# Antibody Fv substitutions against a bacterial RNase III domain-containing protein

The Fv covered a surface formed by three helical stretches and the C-terminal tail of the target, a bacterial RNase III domain-containing protein. This surface mixes exposed hydrophobic side chains with lysines and many acidic residues.

Target sequence: MTKIQTNELPIRSYAYIGDAVYEVFVREKTIFLVTKPDKLHNITSSVVKAEFHTELLEKIQDFLNEEEKEIVRRARNLSVTTARRTNQTLHRLSTAFEALIGYLYLNDKNRLKALFEFIEPLIDEKII

Starting Fv: VH: EVQLQQSGPVLVKPGASVKISCKASGYKFILLHMHWVRQSNGKSLEWIGRIRPRSGGTSYKHNFKDKASLTVDKSSSTAYMELHSLTSEDSAVYYCARTARFYWGQGTTLTVSS VL: QAVVTQESALTTSPGETVTLTCRSSTGAVSSLDAVNWVQEKPDHLFTGLIAGTTIRKPGVPARFSGSLIGDKAALTITGAQTEDEAIYFCALSQGGDAVFGGGTKLTVL

This is the structural model for those sequences.
Amino acid sequence: MTKIQTNELPIRSYAYIGDAVYEVFVREKTIFLVTKPDKLHNITSSVVKAEFHTELLEKIQDFLNEEEKEIVRRARNLSVTTARRTNQTLHRLSTAFEALIGYLYLNDKNRLKALFEFIEPLIDEKII
Amino acid sequence: EVQLQQSGPVLVKPGASVKISCKASGYKFILLHMHWVRQSNGKSLEWIGRIRPRSGGTSYKHNFKDKASLTVDKSSSTAYMELHSLTSEDSAVYYCARTARFYWGQGTTLTVSS
Amino acid sequence: QAVVTQESALTTSPGETVTLTCRSSTGAVSSLDAVNWVQEKPDHLFTGLIAGTTIRKPGVPARFSGSLIGDKAALTITGAQTEDEAIYFCALSQGGDAVFGGGTKLTVL
Repeated sequence: MTKIQTNELPIRSYAYIGDAVYEVFVREKTIFLVTKPDKLHNITSSVVKAEFHTELLEKIQDFLNEEEKEIVRRARNLSVTTARRTNQTLHRLSTAFEALIGYLYLNDKNRLKALFEFIEPLIDEKII
Repeated sequence: EVQLQQSGPVLVKPGASVKISCKASGYKFILLHMHWVRQSNGKSLEWIGRIRPRSGGTSYKHNFKDKASLTVDKSSSTAYMELHSLTSEDSAVYYCARTARFYWGQGTTLTVSS
Repeated sequence: QAVVTQESALTTSPGETVTLTCRSSTGAVSSLDAVNWVQEKPDHLFTGLIAGTTIRKPGVPARFSGSLIGDKAALTITGAQTEDEAIYFCALSQGGDAVFGGGTKLTVL
């Protein structure tokens, strides 16, 4: 049987798992730092939404190596649905951020830890 | 209520090493980075470095990378800064400060005198 | 490495609006620099005021606001009070590291 290599997955597969991985990372922080249940959802949403993904992606550009930049470039070049044309750039950048995380989650967990440590202060400033 | 309690004032001779402690309470210690900062008499704040308690990962300002060593003890929720090869120019008040809304310790006065 | 520059001293009066600035040697300060403003009161009492360039810490009076003005970060005190006499530091975040400015001594007469 031929097994698909984790470095050969489609960008959308990386974004799919990266969305979940990032969400878990955020929720591990917000469940301890946010005490009111009605604020928990809103504060978590503020740091997992596409706009914040785009801010983080901009901040990490000089942190990324060539392999990671290639993942981001491929994700930015994806075709997206036309349902929200005014937000196409936002969705591509958000997908690129998620795909980077998913790629690292599957292929280089130590590098993912370094990336999370790099962005963690920006997340902490938003949720507290 | 968040509190950062630092160890008491220290008087040492040039060439010595000293270890300053910062005990955290009122939040989950491993979740937020700890910074170390100093203020010399007549000078502004100098950032020394930071530590991520969960992993022990550190980052230092270039001129402090051989001067300071940051560690944590997760079981006691305590951050440490060891300062090496002290000179009179290291005399200052040293602070730990938690990231995110910057809760500060009370400061530790270090005097390096011959 | 970056150098962060602030006014050394400013004087204002109760009720007036005063603006403190924070400039970086490496270029224009942007929203991505996550600027923090910290107040130092007598006996080395440090209190965080603003995080993420614009976000007030809970409990900080509404007269304090953070913004970007031109290529600099700014802390504006709208309607200064005598208790606002203090030293104010800005710090920029670079990859989670902090770079502090020299501090601005604000006198309120």

All structures and effects described here were computed, and none was measured. Numbering is sequential along each chain, not by an antibody convention. Heavy and light mark the binder's residues, and each variant was compared with the parent sequence, the best design up to that point.

## Heavy T99N + heavy A100R + light G52R

This variant was predicted to be deleterious. Heavy Ala100 had packed against target Asp124 and Ile128, heavy Thr99 had grazed Asp124 and Glu125, and light Gly52 had grazed Glu125. Two arginines may have crowded this acidic patch despite their complementary charge, but no reliable pose emerged to show it.

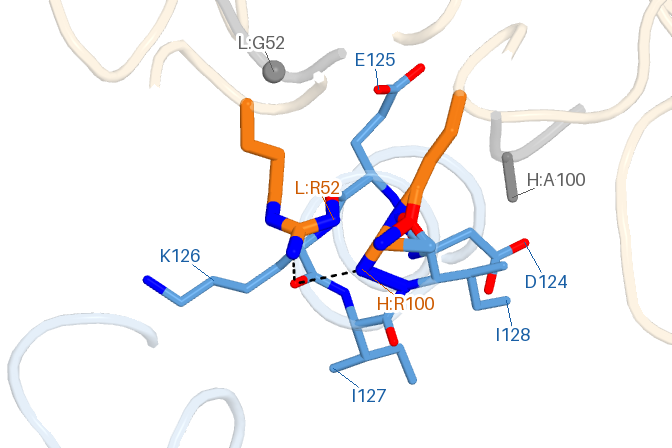
Heavy A100R and light G52R near target Asp124, Glu125 and Ile128, with old side chains gray, new ones orange and target residues blue. Dashes in these pictures mark polar contacts in a single prediction; only those that persist from model to model count as bonds in the text.

## Heavy R52Y + heavy R54K

The pair was predicted to be strongly beneficial and became the parent sequence. Heavy Arg52 had packed on target Glu117 and formed a salt bridge with Glu120. Tyr52 packed on Glu120 and hydrogen-bonded to both it and Lys29, plausibly because a hydroxyl can partner either charge. Heavy position 54 had no steady contact before or after, which points to the tyrosine without isolating it.

The pose also shifted. Heavy His33 traded its hydrogen bond to target Glu120 for packing there and two hydrogen bonds to Asp124. Target Ile128 lost packing from heavy Leu32 and a backbone hydrogen bond from heavy Arg101.

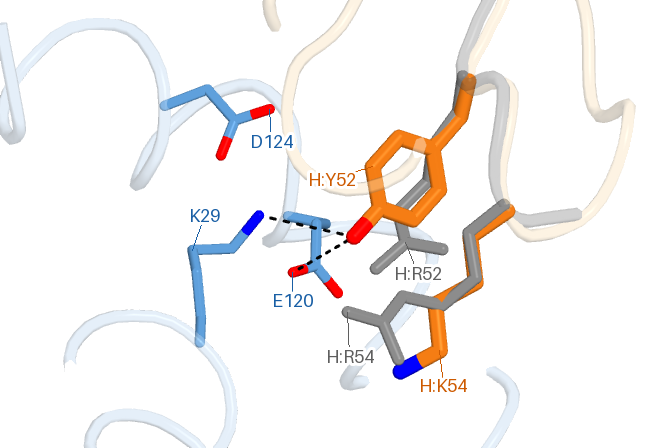
Heavy R52Y + R54K with target Lys29, Glu120 and Asp124, the old binder overlaid on the new pose.

## Light S93Y

A tyrosine here was predicted to be deleterious. It packed on target Glu125 as the serine had, but heavy Arg101 lost a salt bridge to Glu125 and heavy Phe102 lost its packing on Ile128. The ring may have disturbed its neighbours while adding nothing itself.

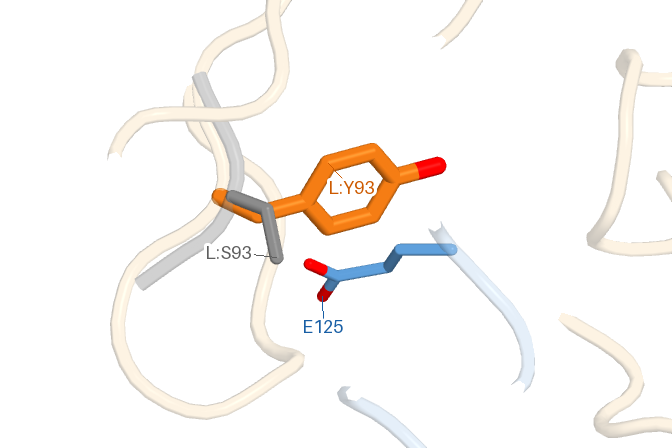
Light S93Y beside target Glu125.

## Heavy L31V + heavy H33S + light L32V

Together these were predicted to be strongly deleterious, and the complex could not be modelled with confidence. Heavy Leu31 had contacted target Lys29, Phe32 and Leu33; heavy His33 had engaged Glu120, Pro121 and Asp124; light Leu32 had covered Glu55, Glu58 and Lys59. Shortening all three may have removed too much support at once.

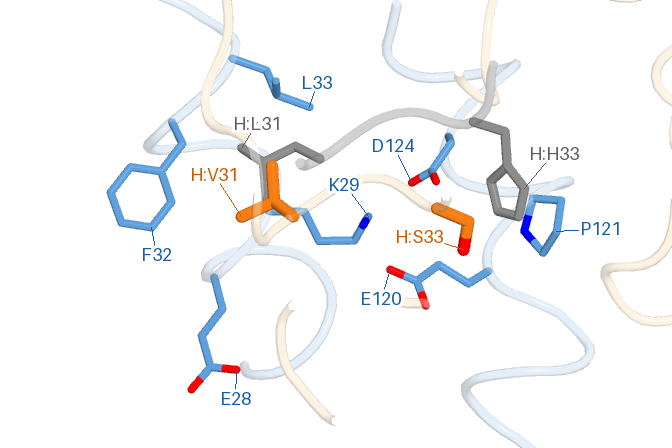
Heavy L31V + H33S with target Lys29, Phe32, Leu33, Glu120, Pro121 and Asp124.

## Light L32S

This substitution was predicted to be beneficial and was carried forward. The leucine had packed on target Glu55, Glu58 and Lys59, whereas serine kept the Glu55 packing and the backbone hydrogen bond to Lys59. A small polar residue probably suited this charged patch better. At target Glu125, light Ala34 gained packing and light Ser93 a hydrogen bond, while heavy Arg101 lost its salt bridge.

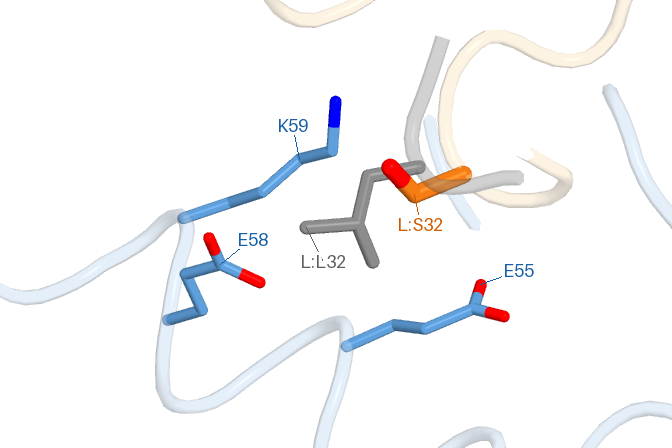
Light L32S facing target Glu55, Glu58 and Lys59.

## Heavy R50N + heavy Y52G

The predicted effect was strongly deleterious. Heavy Arg50 had packed on target Pro121 and heavy Tyr52 had linked Lys29 to Glu120, but neither smaller replacement held a steady contact. Light Ala34 also left target Glu125, although heavy Arg101 regained its salt bridge there. Emptying this part of CDR-H2 was the likely cost, with each substitution's share unknown.

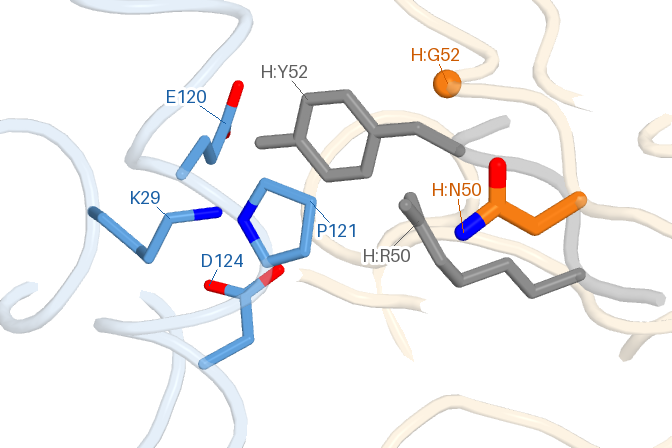
Heavy Y52G + R50N near target Lys29, Glu120, Pro121 and Asp124.

## Light S30R

Arginine was predicted to be neutral, so the parent sequence stood. Where serine had made no steady contact, it formed a salt bridge with target Glu58 but also approached Lys59. Attraction and repulsion may have cancelled.

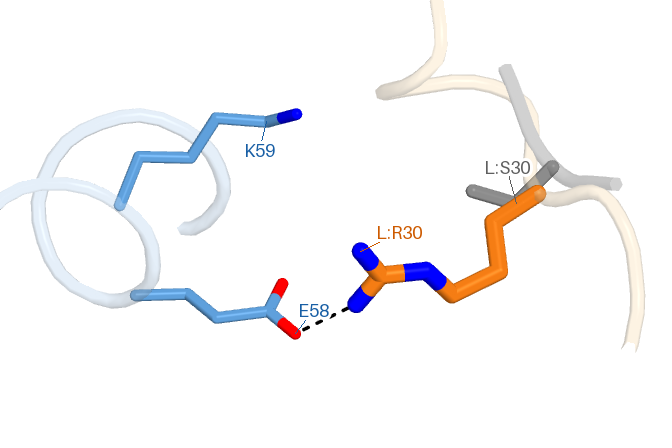
Light S30R beside target Glu58 and Lys59.

## Heavy K28H + heavy L32F + heavy G57S

This combination was predicted to be strongly deleterious. Heavy His28 packed on target Phe32 as the lysine had, and heavy position 57 stayed out of steady contact. At heavy 32, phenylalanine kept leucine's packing on target Leu33 but exchanged Asp124 for Ile127, perhaps because the rigid ring fitted differently.

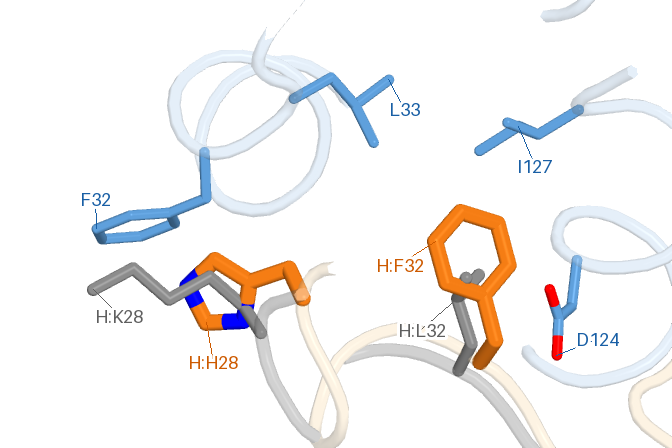
Heavy L32F + K28H with target Phe32, Leu33, Asp124 and Ile127.

## Heavy L32F + heavy G57S

These two were also predicted to be strongly deleterious, so the penalty did not require heavy K28H. Heavy Phe32 touched only target Leu33, losing leucine's contact with Asp124. Heavy Ser57 made no steady contact, leaving the ring as the likelier cause, though losing glycine could have strained CDR-H2.

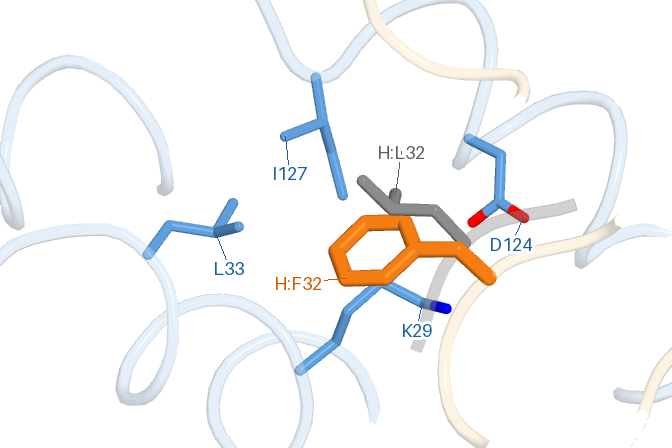
Heavy L32F among target Lys29, Leu33, Asp124 and Ile127.

## Heavy K28H + heavy T99S + light I55K

The three were predicted to be beneficial and entered the parent sequence. Heavy His28 kept lysine's packing on target Phe32 and added a hydrogen bond to its backbone. Heavy Ser99 only brushed target Asp124 and Glu125, where threonine had packed on Asp124. Light Lys55, like the isoleucine, packed on target Ile128. The new hydrogen bond may have helped, as might a positive charge near the acidic C-terminal region, but no substitution was tested alone.

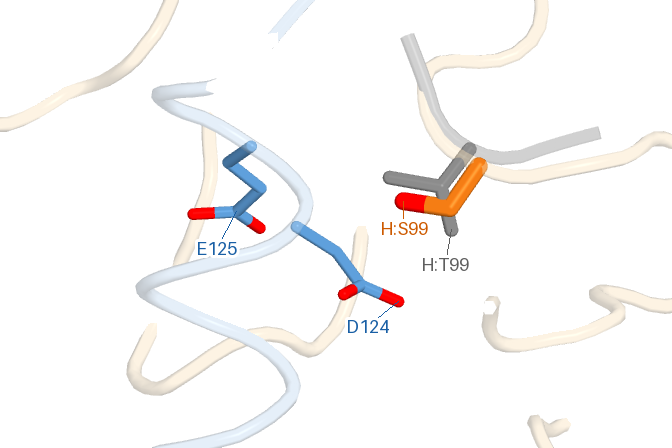
Heavy T99S next to target Asp124 and Glu125.

## Heavy A100L

Leucine was predicted to be deleterious. Alanine had lightly touched target Ile128, yet the larger residue found no steady contact. Heavy Arg101 gained a hydrogen bond to the target Asp124 backbone, heavy Phe102 packed on Ile128, and light Gly96 hydrogen-bonded to Glu125. These gains do not explain the outcome, though they suggest that CDR-H3 rearranged around the added bulk.

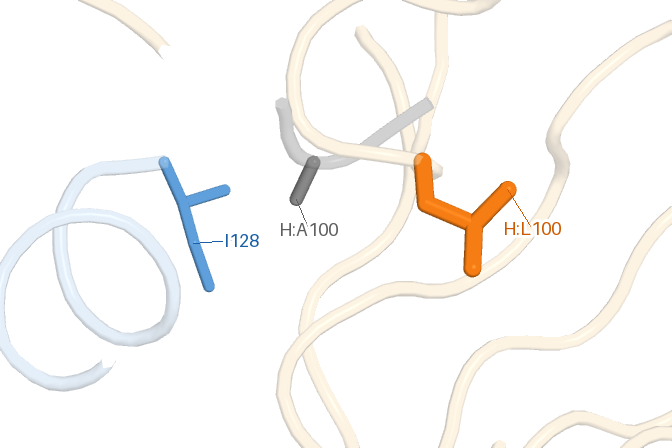
Heavy A100L near target Ile128.

## Heavy I30T + heavy G56D + heavy A100L

This set was predicted to be deleterious. Heavy positions 30 and 56 lacked steady contacts before and after, and heavy Leu100 again lost touch with target Ile128. The new heavy Arg101 and Phe102 contacts recurred, joined by a hydrogen bond from heavy Ser99 to target Asp124. Neither added substitution rescued A100L.

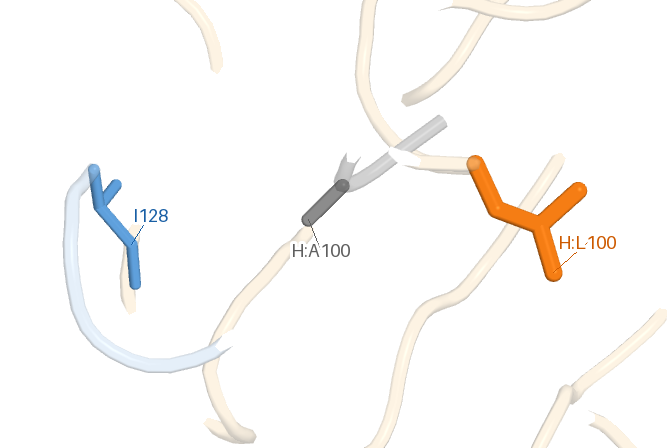
Heavy A100L, from the triple variant, near target Ile128.

## Heavy L31V + heavy A100L

The prediction for this pair was deleterious. Heavy Val31 kept leucine's backbone hydrogen bond to target Lys29 and its packing on Phe32, adding packing on Lys29 and Leu33. Heavy Leu100 made no steady contact, while heavy Arg101 bonded to the target Asp124 and Glu125 backbones and heavy Phe102 reached Ile128. Because A100L was unfavorable alone, valine's own effect remained unclear.

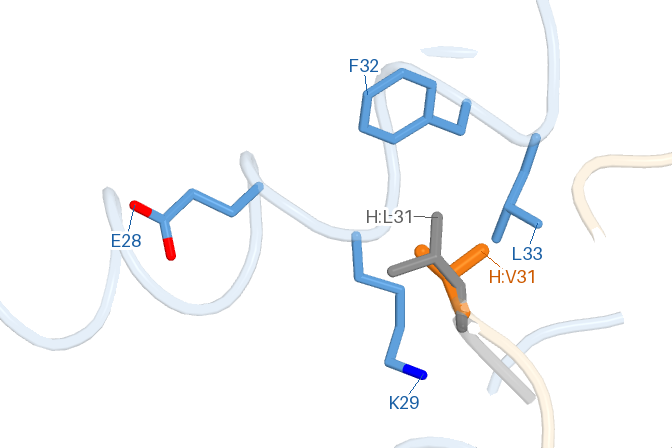
Heavy L31V against target Lys29, Phe32 and Leu33.

## Heavy L32F + light S32V

This variant was predicted to be strongly deleterious. Heavy Phe32 added target Lys29 to leucine's Leu33 contact, but heavy Tyr52 lost its hydrogen bond to Lys29 and heavy His33 its backbone bond to Asp124. Light Val32 lost serine's contacts with target Glu55 and Lys59. Heavy Ser99 newly bonded to target Asp124 and light Asp33 packed on Leu122, evidently without compensating. Either substitution could have been responsible.

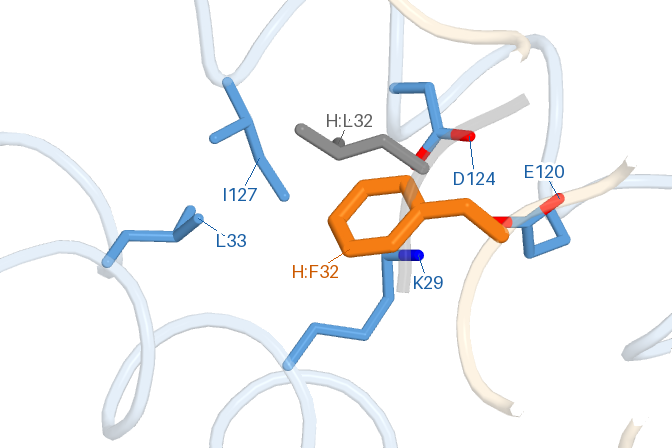
Heavy L32F with target Lys29, Leu33, Glu120, Asp124 and Ile127.

## Light G96P

Proline was predicted to be strongly deleterious. Glycine had skimmed target Pro121, Leu122 and Glu125, while proline made no steady contact. Light Ala34 and Ser93 both lost their hold on target Glu125, as heavy Arg101 regained its salt bridge. Proline's restricted backbone probably reshaped CDR-L3.

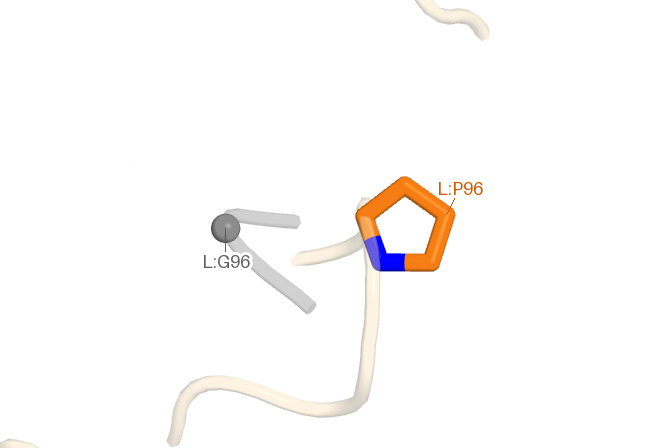
Light G96P, with the old binder overlaid on the new pose and no target residue close enough to draw.

## The resulting design

The best design carried heavy K28H + R52Y + R54K + T99S and light L32S + I55K. Its interface was modelled with confidence, and the changes together were predicted to be strongly beneficial relative to the start.

Final Fv: VH: EVQLQQSGPVLVKPGASVKISCKASGYHFILLHMHWVRQSNGKSLEWIGRIYPKSGGTSYKHNFKDKASLTVDKSSSTAYMELHSLTSEDSAVYYCARSARFYWGQGTTLTVSS VL: QAVVTQESALTTSPGETVTLTCRSSTGAVSSSDAVNWVQEKPDHLFTGLIAGTTKRKPGVPARFSGSLIGDKAALTITGAQTEDEAIYFCALSQGGDAVFGGGTKLTVL

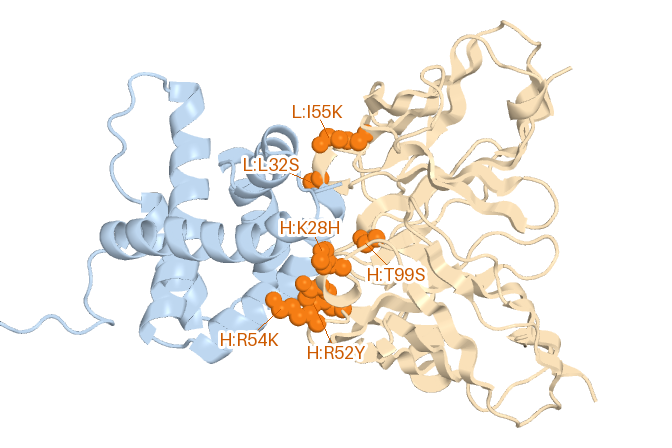
The final complex, with the target pale blue, the binder pale orange and side chains differing from the start as orange spheres.

## What the target wants from a binder

The predictions favored heavy His28, Leu31 and Leu32 over the hydrophobic patch at target Phe32 and Leu33. Beside it, they favored rings able to hydrogen-bond: heavy Tyr52 spanning target Lys29 and Glu120, and heavy His33 engaging Asp124, with heavy Arg50 packed on Pro121. Many of these were retained or changed in groups, so their individual worth is inferred.

On the light chain, small residues were preferred: Ser32 at target Glu55 and Lys59, Ser93 alongside Ala34 at Glu125, and a flexible Gly96. Light Ala51 and Lys55 covered target Ile128.

The predictions disfavored bulk at heavy 100 and light 93, proline at light 96, and shrinking heavy 50 and 52 together. Every variant with phenylalanine at heavy 32 or valine at light 32 fared much worse, though neither was tried alone. Salt bridges were a poor guide, since both the best single substitution and the large gain in CDR-H2 gave one up.